# Designing a minibinder for a biotin/lipoyl-binding carrier protein

The target is a biotin/lipoyl-binding carrier protein from an Acidimicrobiales bacterium.

Target sequence: MRQQAAIQSPQRAGGSSSAHSRGGAAAARLALRRPFAPGPSRRDNVLDVRAELTATVWKVVAEVGTAVAAGDDLLILESMKMEIPVTAPESGTLAEMHVAEGDSVAEGDVLAVVATS

Starting binder: SEEREELLEFLREIREALRYYLEEGGDEERARRAGYEAAEALQDIRDVELEDETAEELVKVLEVFARSVARSKKPEERLRSLMEWIDEQLAQ

Backbone model:
């Protein structure tokens, strides 16, 4: 306990134990909407699509050599029984698929490559 | 455990917030926004060091999935799936 400190586990645990939305700071970040986090790795006309968490490949949806649009599902990961779609970050052609159904992946692994042009 | 009970209460808060976004006449833009805002809140929770590794994994899964809603062509469907999955965690 104690935490006197505002130990992070106070019961207020988190001061947002009530239904608070994050205040103006969160809104300001959202309003700025600039992608400061690194997205998929980009090289001239090629994007690496990487795993964002440790998971198992549940299903491979897109076929290599076919056109994909931004937001299309490329494959579906599974972790803790949640099916998590992995989508194309930009339109292009699915140039490579590095994983198969049943494979385990770690955060940061390249799953697929989209050729943009 | 006490950390787990706090996480479940936080999940109830997220679930309620997501329902609020959908009840405001949900459309693709609102669903994407709800997913993005949920992911930001979940990332803030992960920045507070959790002691339970299972709780940390749960929050990571939620964050990644919530962020995927904003990228999806079916954001309302994905957001409803997220809410259903949260309900399953709460009911265990």
């Amino acid at each position: 306990m104690r935490q006197q400190a505002a130990i992070q586990s106070p019961q207020r645990a988190g001061g947002s134990s009530s239904a608070h939305s994050r205040g103006g700071a969160a809104a300001a970040r959202l309003a700025l909407r600039r992608p400061f986090a690194p997205g998929p790795s980009r090289r001239d006309n090629v994007l690496d699509v990487r795993a964002e968490l440790t998971a198992t490949v549940w299903k491979v949806v897109a076929e290599v050599g076919t056109a994909v649009a931004a937001g299309d599902d490329l494959l579906i990961l599974e972790s803790m029984k949640m099916e998590i779609p992995v989508t194309a970050p930009e339109s292009g052609t699915l140039a490579e698929m590095h994983v198969a159904e049943g494979d385990s992946v770690a955060e940061g692994d390249v799953l697929a490559v989209v050729a943009t042009s | 455990s006490e950390e787990r009970e706090e996480l479940l209460e936080f999940l109830r808060e997220i679930r309620e917030a997501l329902r609020y976004y959908l009840e405001e006449g949900g459309d693709e833009e609102r669903a994407r926004r709800a997913g993005y805002e949920a992911a930001e809140a979940l990332q803030d929770i992960r920045d507070v060091e959790l002691e339970d590794e299972t709780a940390e994994e749960l929050v990571k899964v939620l964050e990644v999935f919530a962020r995927s809603v904003a990228r999806s062509k079916k954001p309302e469907e994905r957001l409803r799936s997220l809410m259903e999955w949260i309900d399953e965690q709460l009911a265990q």

Every structure and binding effect described here is computed, and none has been measured.

## Helices 3 and 4 at the target's methionines

The first variant combines D44E, L58F and L82F, and it ranks lower than the starting design. On binder helix 3, Phe58 rests against target Met80 as the leucine did. On helix 4, Phe82 loses the leucine's light contact with target Met82, while Glu44 on helix 2 only grazes target Ile7. The binder shifts, and its Phe65 leaves target Pro85, so the added bulk may disturb how the helices sit.

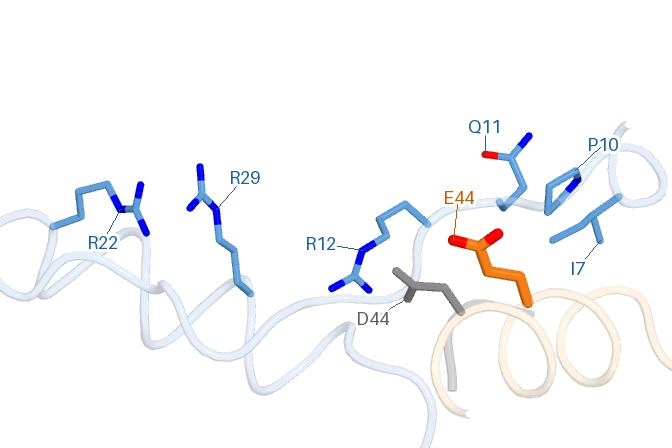
D44E near target Ile7, Pro10, Gln11 and Arg12, with the old side chain gray, the new one orange and target residues blue. Each close-up shows one of several predicted models, with close polar atoms joined by dashes; the text counts only contacts that most of the models share.

With R33V, D44N and E57F, computed binding is essentially unchanged. Neither helix 2 position holds a steady contact. Phe57 on helix 3 keeps the glutamate's packing against target Met80 and adds target Thr54, but binder Val61 slips off target Ser79. The starting design remains the current lead.

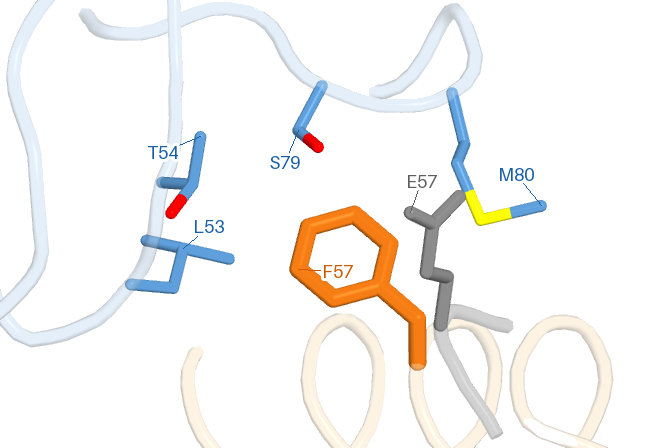
E57F with target Leu53, Thr54, Ser79 and Met80.

E13H alone ranks level with the current lead. The pose moves, but neither side chain at this helix 1 position engages the target.

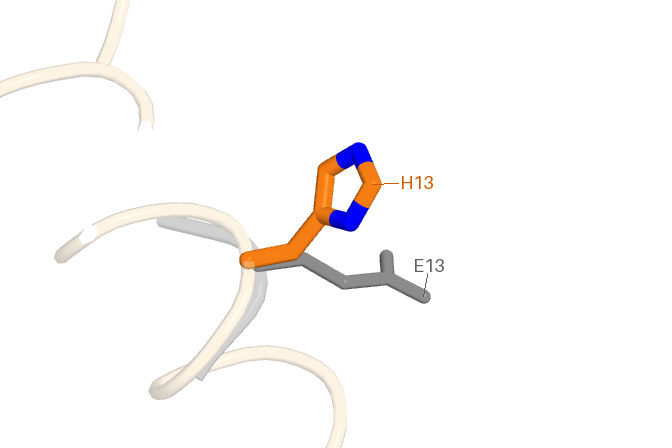
E13H, with no target residue close enough to draw.

Together, F65L, K73R and L82Y are predicted to destabilize the complex severely. Binder Phe65, on helix 3, spans target Met82, Glu83, Ile84 and Pro85, whereas leucine reaches only Met82 and Ile84. Arg73, in a binder loop, preserves the salt bridge to target Asp72, and Tyr82 presses more fully against target Met82. Binder Val61 loses target Ser79. Thinner coverage of the strand or crowding by the tyrosine could be responsible, but this variant cannot separate them.

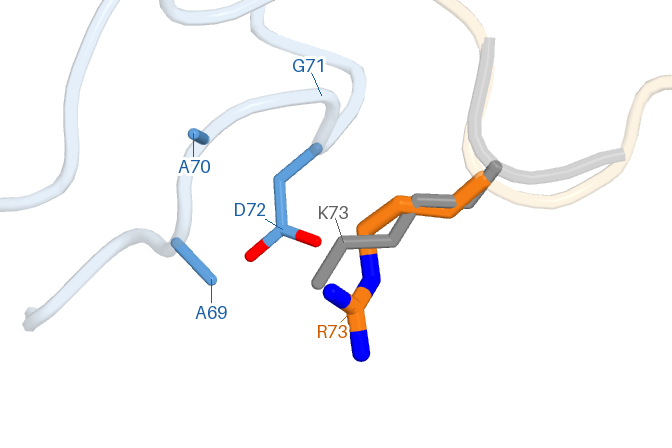
K73R beside target Ala69, Ala70, Gly71 and Asp72.

The variant with D44E, V61W and K73N is expected to be a much weaker binder. Binder Val61 sits against target Ser79, Met80 and Met82. Tryptophan keeps these, adds Ile84 and hydrogen-bonds to the Ser79 backbone. Yet binder Lys60 loses its hydrogen bond to the backbone of target Glu52, and binder Phe65 leaves Pro85, suggesting that the large ring displaces helix 3. Asn73 also trades the Asp72 salt bridge for a hydrogen bond, while Glu44 just brushes target Leu30.

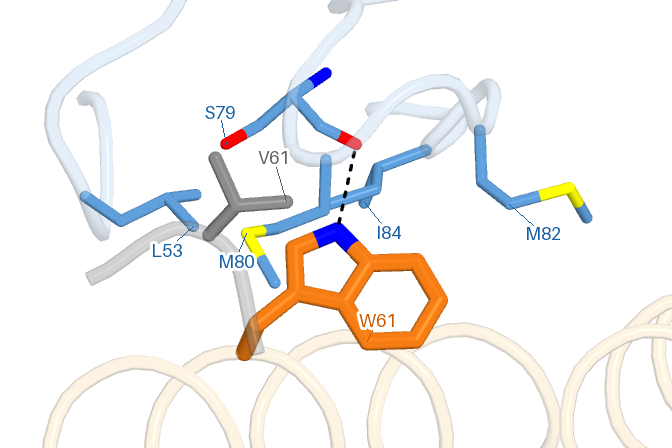
V61W among target Leu53, Ser79, Met80, Met82 and Ile84.

## The polar rim and the outer helices

S68E, K73Q and S81M leave the ranking about where it was. Ser68 on helix 3 only skims target Pro85; glutamate hydrogen-bonds to target Thr87 but approaches the like charge of target Glu52. Gln73 exchanges the salt bridge for a hydrogen bond to the backbone of target Ala70. Met81 on helix 4 stays marginal, brushing target Met82 and Glu83. Gains and losses may cancel.

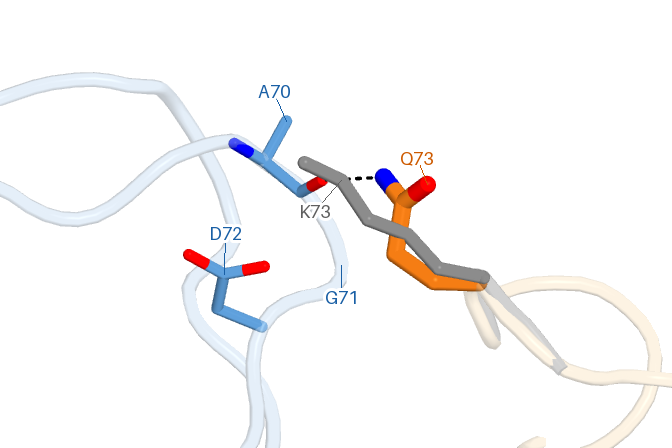
K73Q next to target Ala70, Gly71 and Asp72.

The calculation is indifferent to E6D. It shortens an acidic side chain on helix 1 that has no steady target contact in either form.

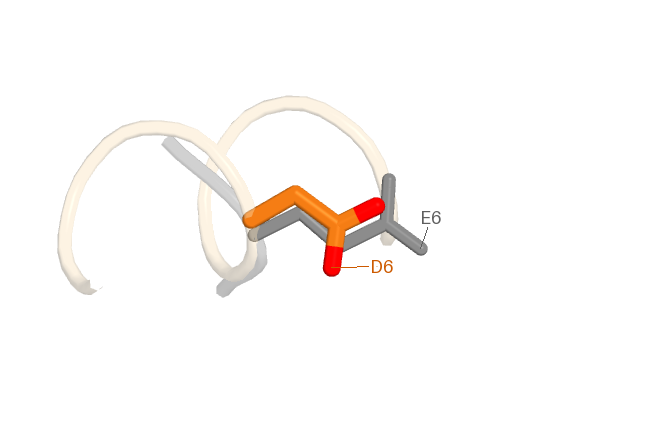
E6D, with no target residue within drawing range.

E13Y, S68P and R71K are strongly disfavored by the calculation. No reliable pose emerges, so the new contacts are unknown. In the current lead, binder Glu13 has no steady partner, while Arg71 on helix 3 forms a salt bridge with target Glu52. Proline at 68 is a plausible culprit, since it removes a backbone hydrogen-bond donor from the main binding helix.

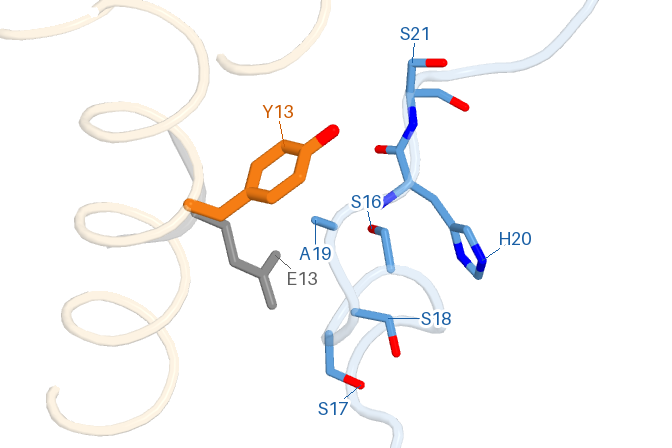
E13Y laid onto the earlier pose, near target Ser16 through Ser21.

K73R on its own makes no real difference to computed binding. Arginine retains the lysine's salt bridge to target Asp72 and its packing on Gly71, and also leans against Asp72. Binder Val61 again loses target Ser79. The large drop with F65L, K73R and L82Y therefore probably involves the other two changes.

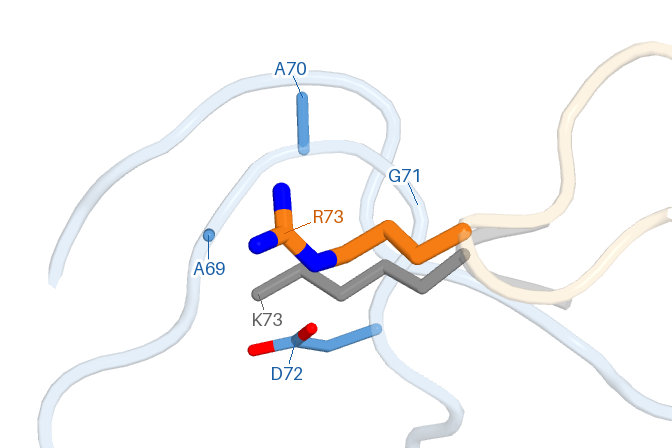
K73R with target Ala69, Ala70, Gly71 and Asp72.

Y36L is predicted to stabilize the complex, and this variant becomes the current lead. Neither residue at this helix 2 position steadily touches the target. The pose shifts, and binder Trp85 on helix 4 even loses its hydrogen bond to the backbone of target Met80. The contacts do not explain the gain, which may arise within the binder's own fold.

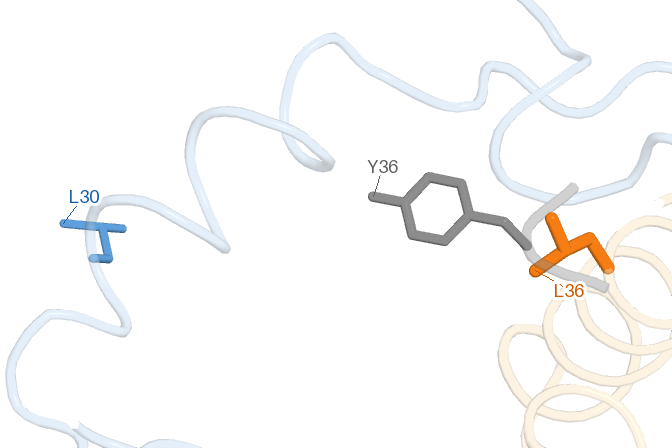
Y36L near target Leu30.

## Along the central binding face

With E57A, V61K and W85E, computed binding falls sharply, and no dependable pose is found. In the current lead, Glu57 lies against target Met80, Val61 against Leu53, Met80 and Met82, and Trp85 against target Lys81 and Met82. The changes trim one side chain and put charges in place of two hydrophobic ones, which likely leaves the methionines without a suitable nonpolar partner.

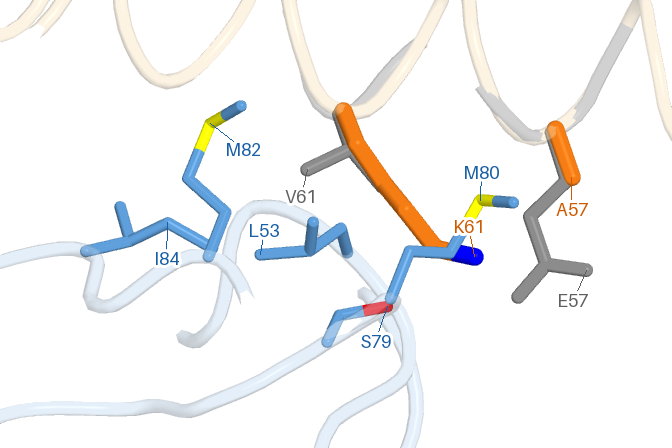
V61K and E57A laid onto the earlier pose, with target Leu53, Ser79, Met80, Met82 and Ile84.

The combination of E57K, V64Y and R78K ranks far lower, with a pose too uncertain to interpret. Beforehand, Val64 on helix 3 fits against target Glu52 and Leu53, and Arg78 on helix 4 pairs with target Asp73 while touching Pro85. Tyrosine may be too large for the valine's place, although the charge reversal beside target Met80 and the shorter reach of Lys78 could also contribute.

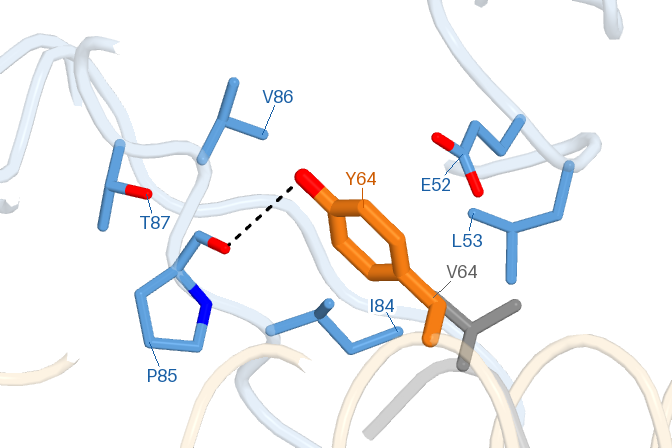
V64Y with target Glu52, Leu53 and Ile84 through Thr87.

T54Y, V69A and R78Y give what is expected to be a stronger binder, and all three carry forward. On helix 3, Tyr54 packs against target Met80, which threonine hardly reached, and Ala69 lightly meets target Pro85, where valine had no steady contact. Tyr78 replaces the salt bridge to target Asp73 with a hydrogen bond and lies against both Asp73 and Pro85. Tyrosine plausibly suits this spot by offering a hydroxyl to the acid and a ring to the proline.

As the pose adjusts, binder Ser68 settles onto Pro85, and binder Lys73 gains a backbone hydrogen bond with target Gly71 and packing on Asp72. Binder Lys60 loses its bond to the Glu52 backbone. No single change can be credited.

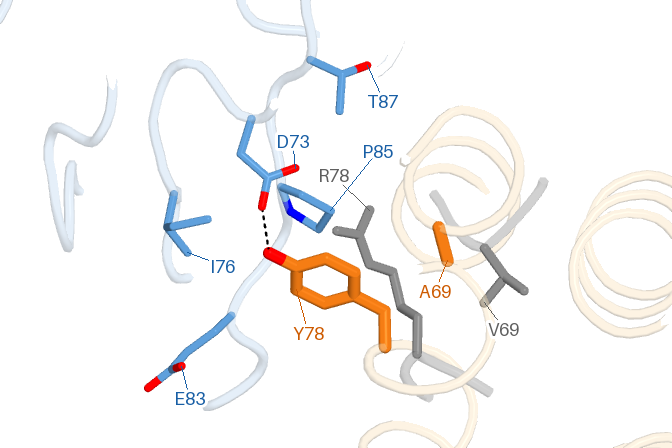
R78Y and V69A with target Asp73, Ile76, Glu83, Pro85 and Thr87.

Computed binding goes down with R46H, K60R and K73L. Position 46 on helix 2 has no steady contact either way. Arg60 keeps the salt bridge to target Glu107 and restores the bond to the Glu52 backbone, and binder Phe65 regains Pro85. Leu73 retains the loop's packing and backbone bond but cannot pair with target Asp72. Since the glutamine variant coped without that salt bridge, the trouble may be a nonpolar side chain beside the acid.

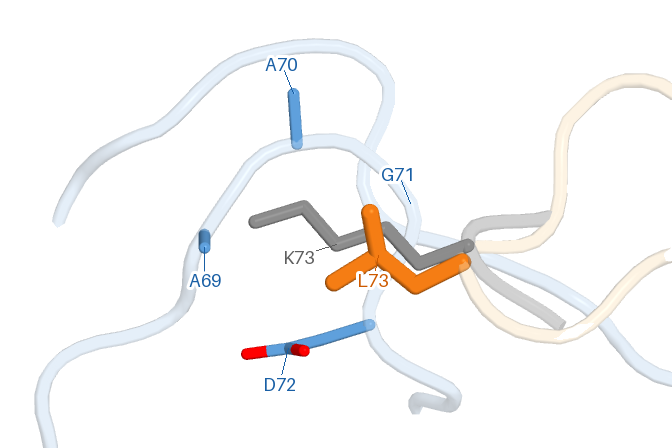
K73L against target Ala69, Ala70, Gly71 and Asp72.

## Helix 1 and the hydrophobic patch

L8R, E13D and L62A are favored by the calculation and join the current lead. Neither helix 1 position has a steady contact before or after, and Ala62 on helix 3 gives up the leucine's packing on target Met82. In the shifted pose, binder Lys60 regains the Glu52 backbone and Phe65 regains Pro85. However, binder Val61 leaves Ser79, Lys73 stops packing on Asp72, and Lys74 loses a salt bridge to target Asp73. A smaller residue at 62 may let the helix seat better, though the contacts give no clear answer.

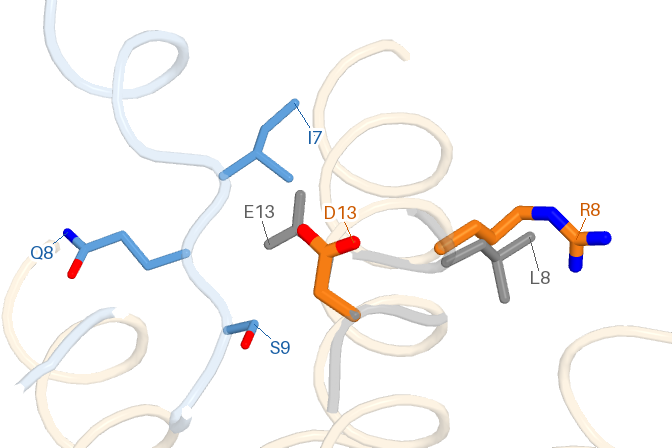
E13D and L8R near target Ile7, Gln8 and Ser9.

F65V ranks about the same as the current lead, which keeps phenylalanine. Valine holds target Met82 and Ile84 but lets go of Glu83 and Pro85. Binder Lys73 recovers its packing on Asp72 and Lys74 its salt bridge to Asp73, perhaps compensating. The ring is dispensable here, which casts doubt on blaming F65L alone for the earlier drop.

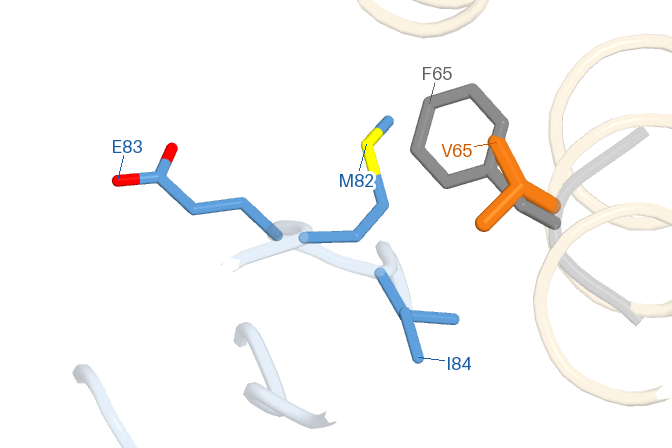
F65V facing target Met82, Glu83 and Ile84.

A17V is predicted to leave the complex about as stable, and is not kept. Unlike alanine, valine at this helix 1 position packs against target Ile7, but reaching that loop residue brings no evident benefit.

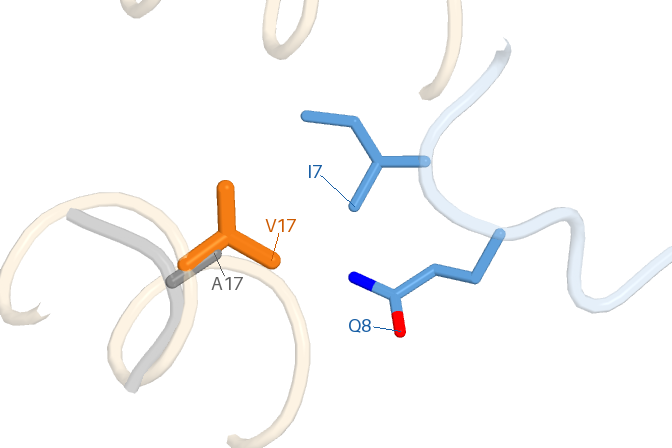
A17V beside target Ile7 and Gln8.

A17L, L58F and L82P rank much lower. Leu17 finds no steady partner. Phe58 adds target Met82 to its Met80 contact, while Pro82 loses its slight touch on Met82 and probably distorts helix 4. Binder Val61 regains Ser79 and Ser72 hydrogen-bonds to target Asp73, but Lys60 comes away from target Glu52 and Leu53, and Val64 from Glu52. Both L58F variants also change binder Leu82, so their effects remain entangled.

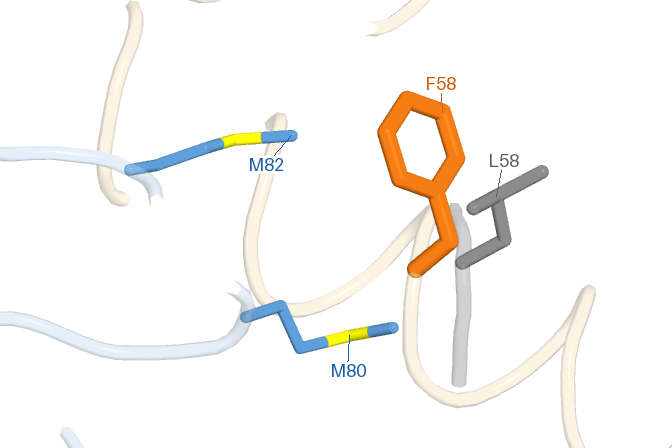
L58F against target Met80 and Met82.

## The whole interface

The best design carries L8R, E13D, Y36L, T54Y, L62A, V69A and R78Y. It ranks far higher than the start, and its interface is predicted with confidence.

Final binder: SEEREELREFLRDIREALRYYLEEGGDEERARRAGLEAAEALQDIRDVELEDEYAEELVKVAEVFARSAARSKKPEEYLRSLMEWIDEQLAQ

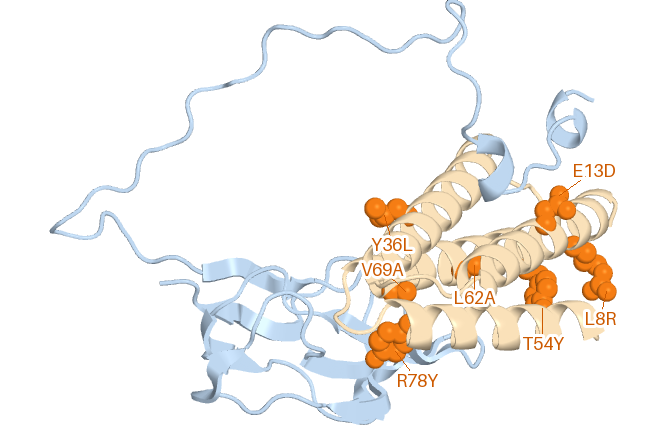
The final complex, with the target pale blue, the binder pale orange and side chains that differ from the start as orange spheres.

The predictions favor a largely nonpolar surface around the target's methionines. Binder Tyr54, Glu57, Leu58 and Val61 surround Met80, while Val61, Phe65 and Trp85 cover Met82, with Trp85 also hydrogen-bonding to the Met80 backbone. Compact hydrophobic residues appear to suit binder positions 61 and 64, the latter against target Glu52 and Leu53. Position 65 accepts phenylalanine or valine.

Around this patch, the calculation favors polar partners for the target's acids: binder Lys60 for Glu107 and the Glu52 backbone, Arg71 for Glu52, lysine or arginine at 73 for Asp72, and Tyr78 for Asp73. Binder Ser68 and Tyr78 also hold target Pro85.

The predictions argue against bulk at binder positions 61 and 64, charges at 61 and 85, leucine at 73, replacing Leu82, and prolines within the binding helices, though each warning comes from combined changes. Extra contacts alone do not reliably raise computed binding, and a change away from the interface, such as Y36L, can.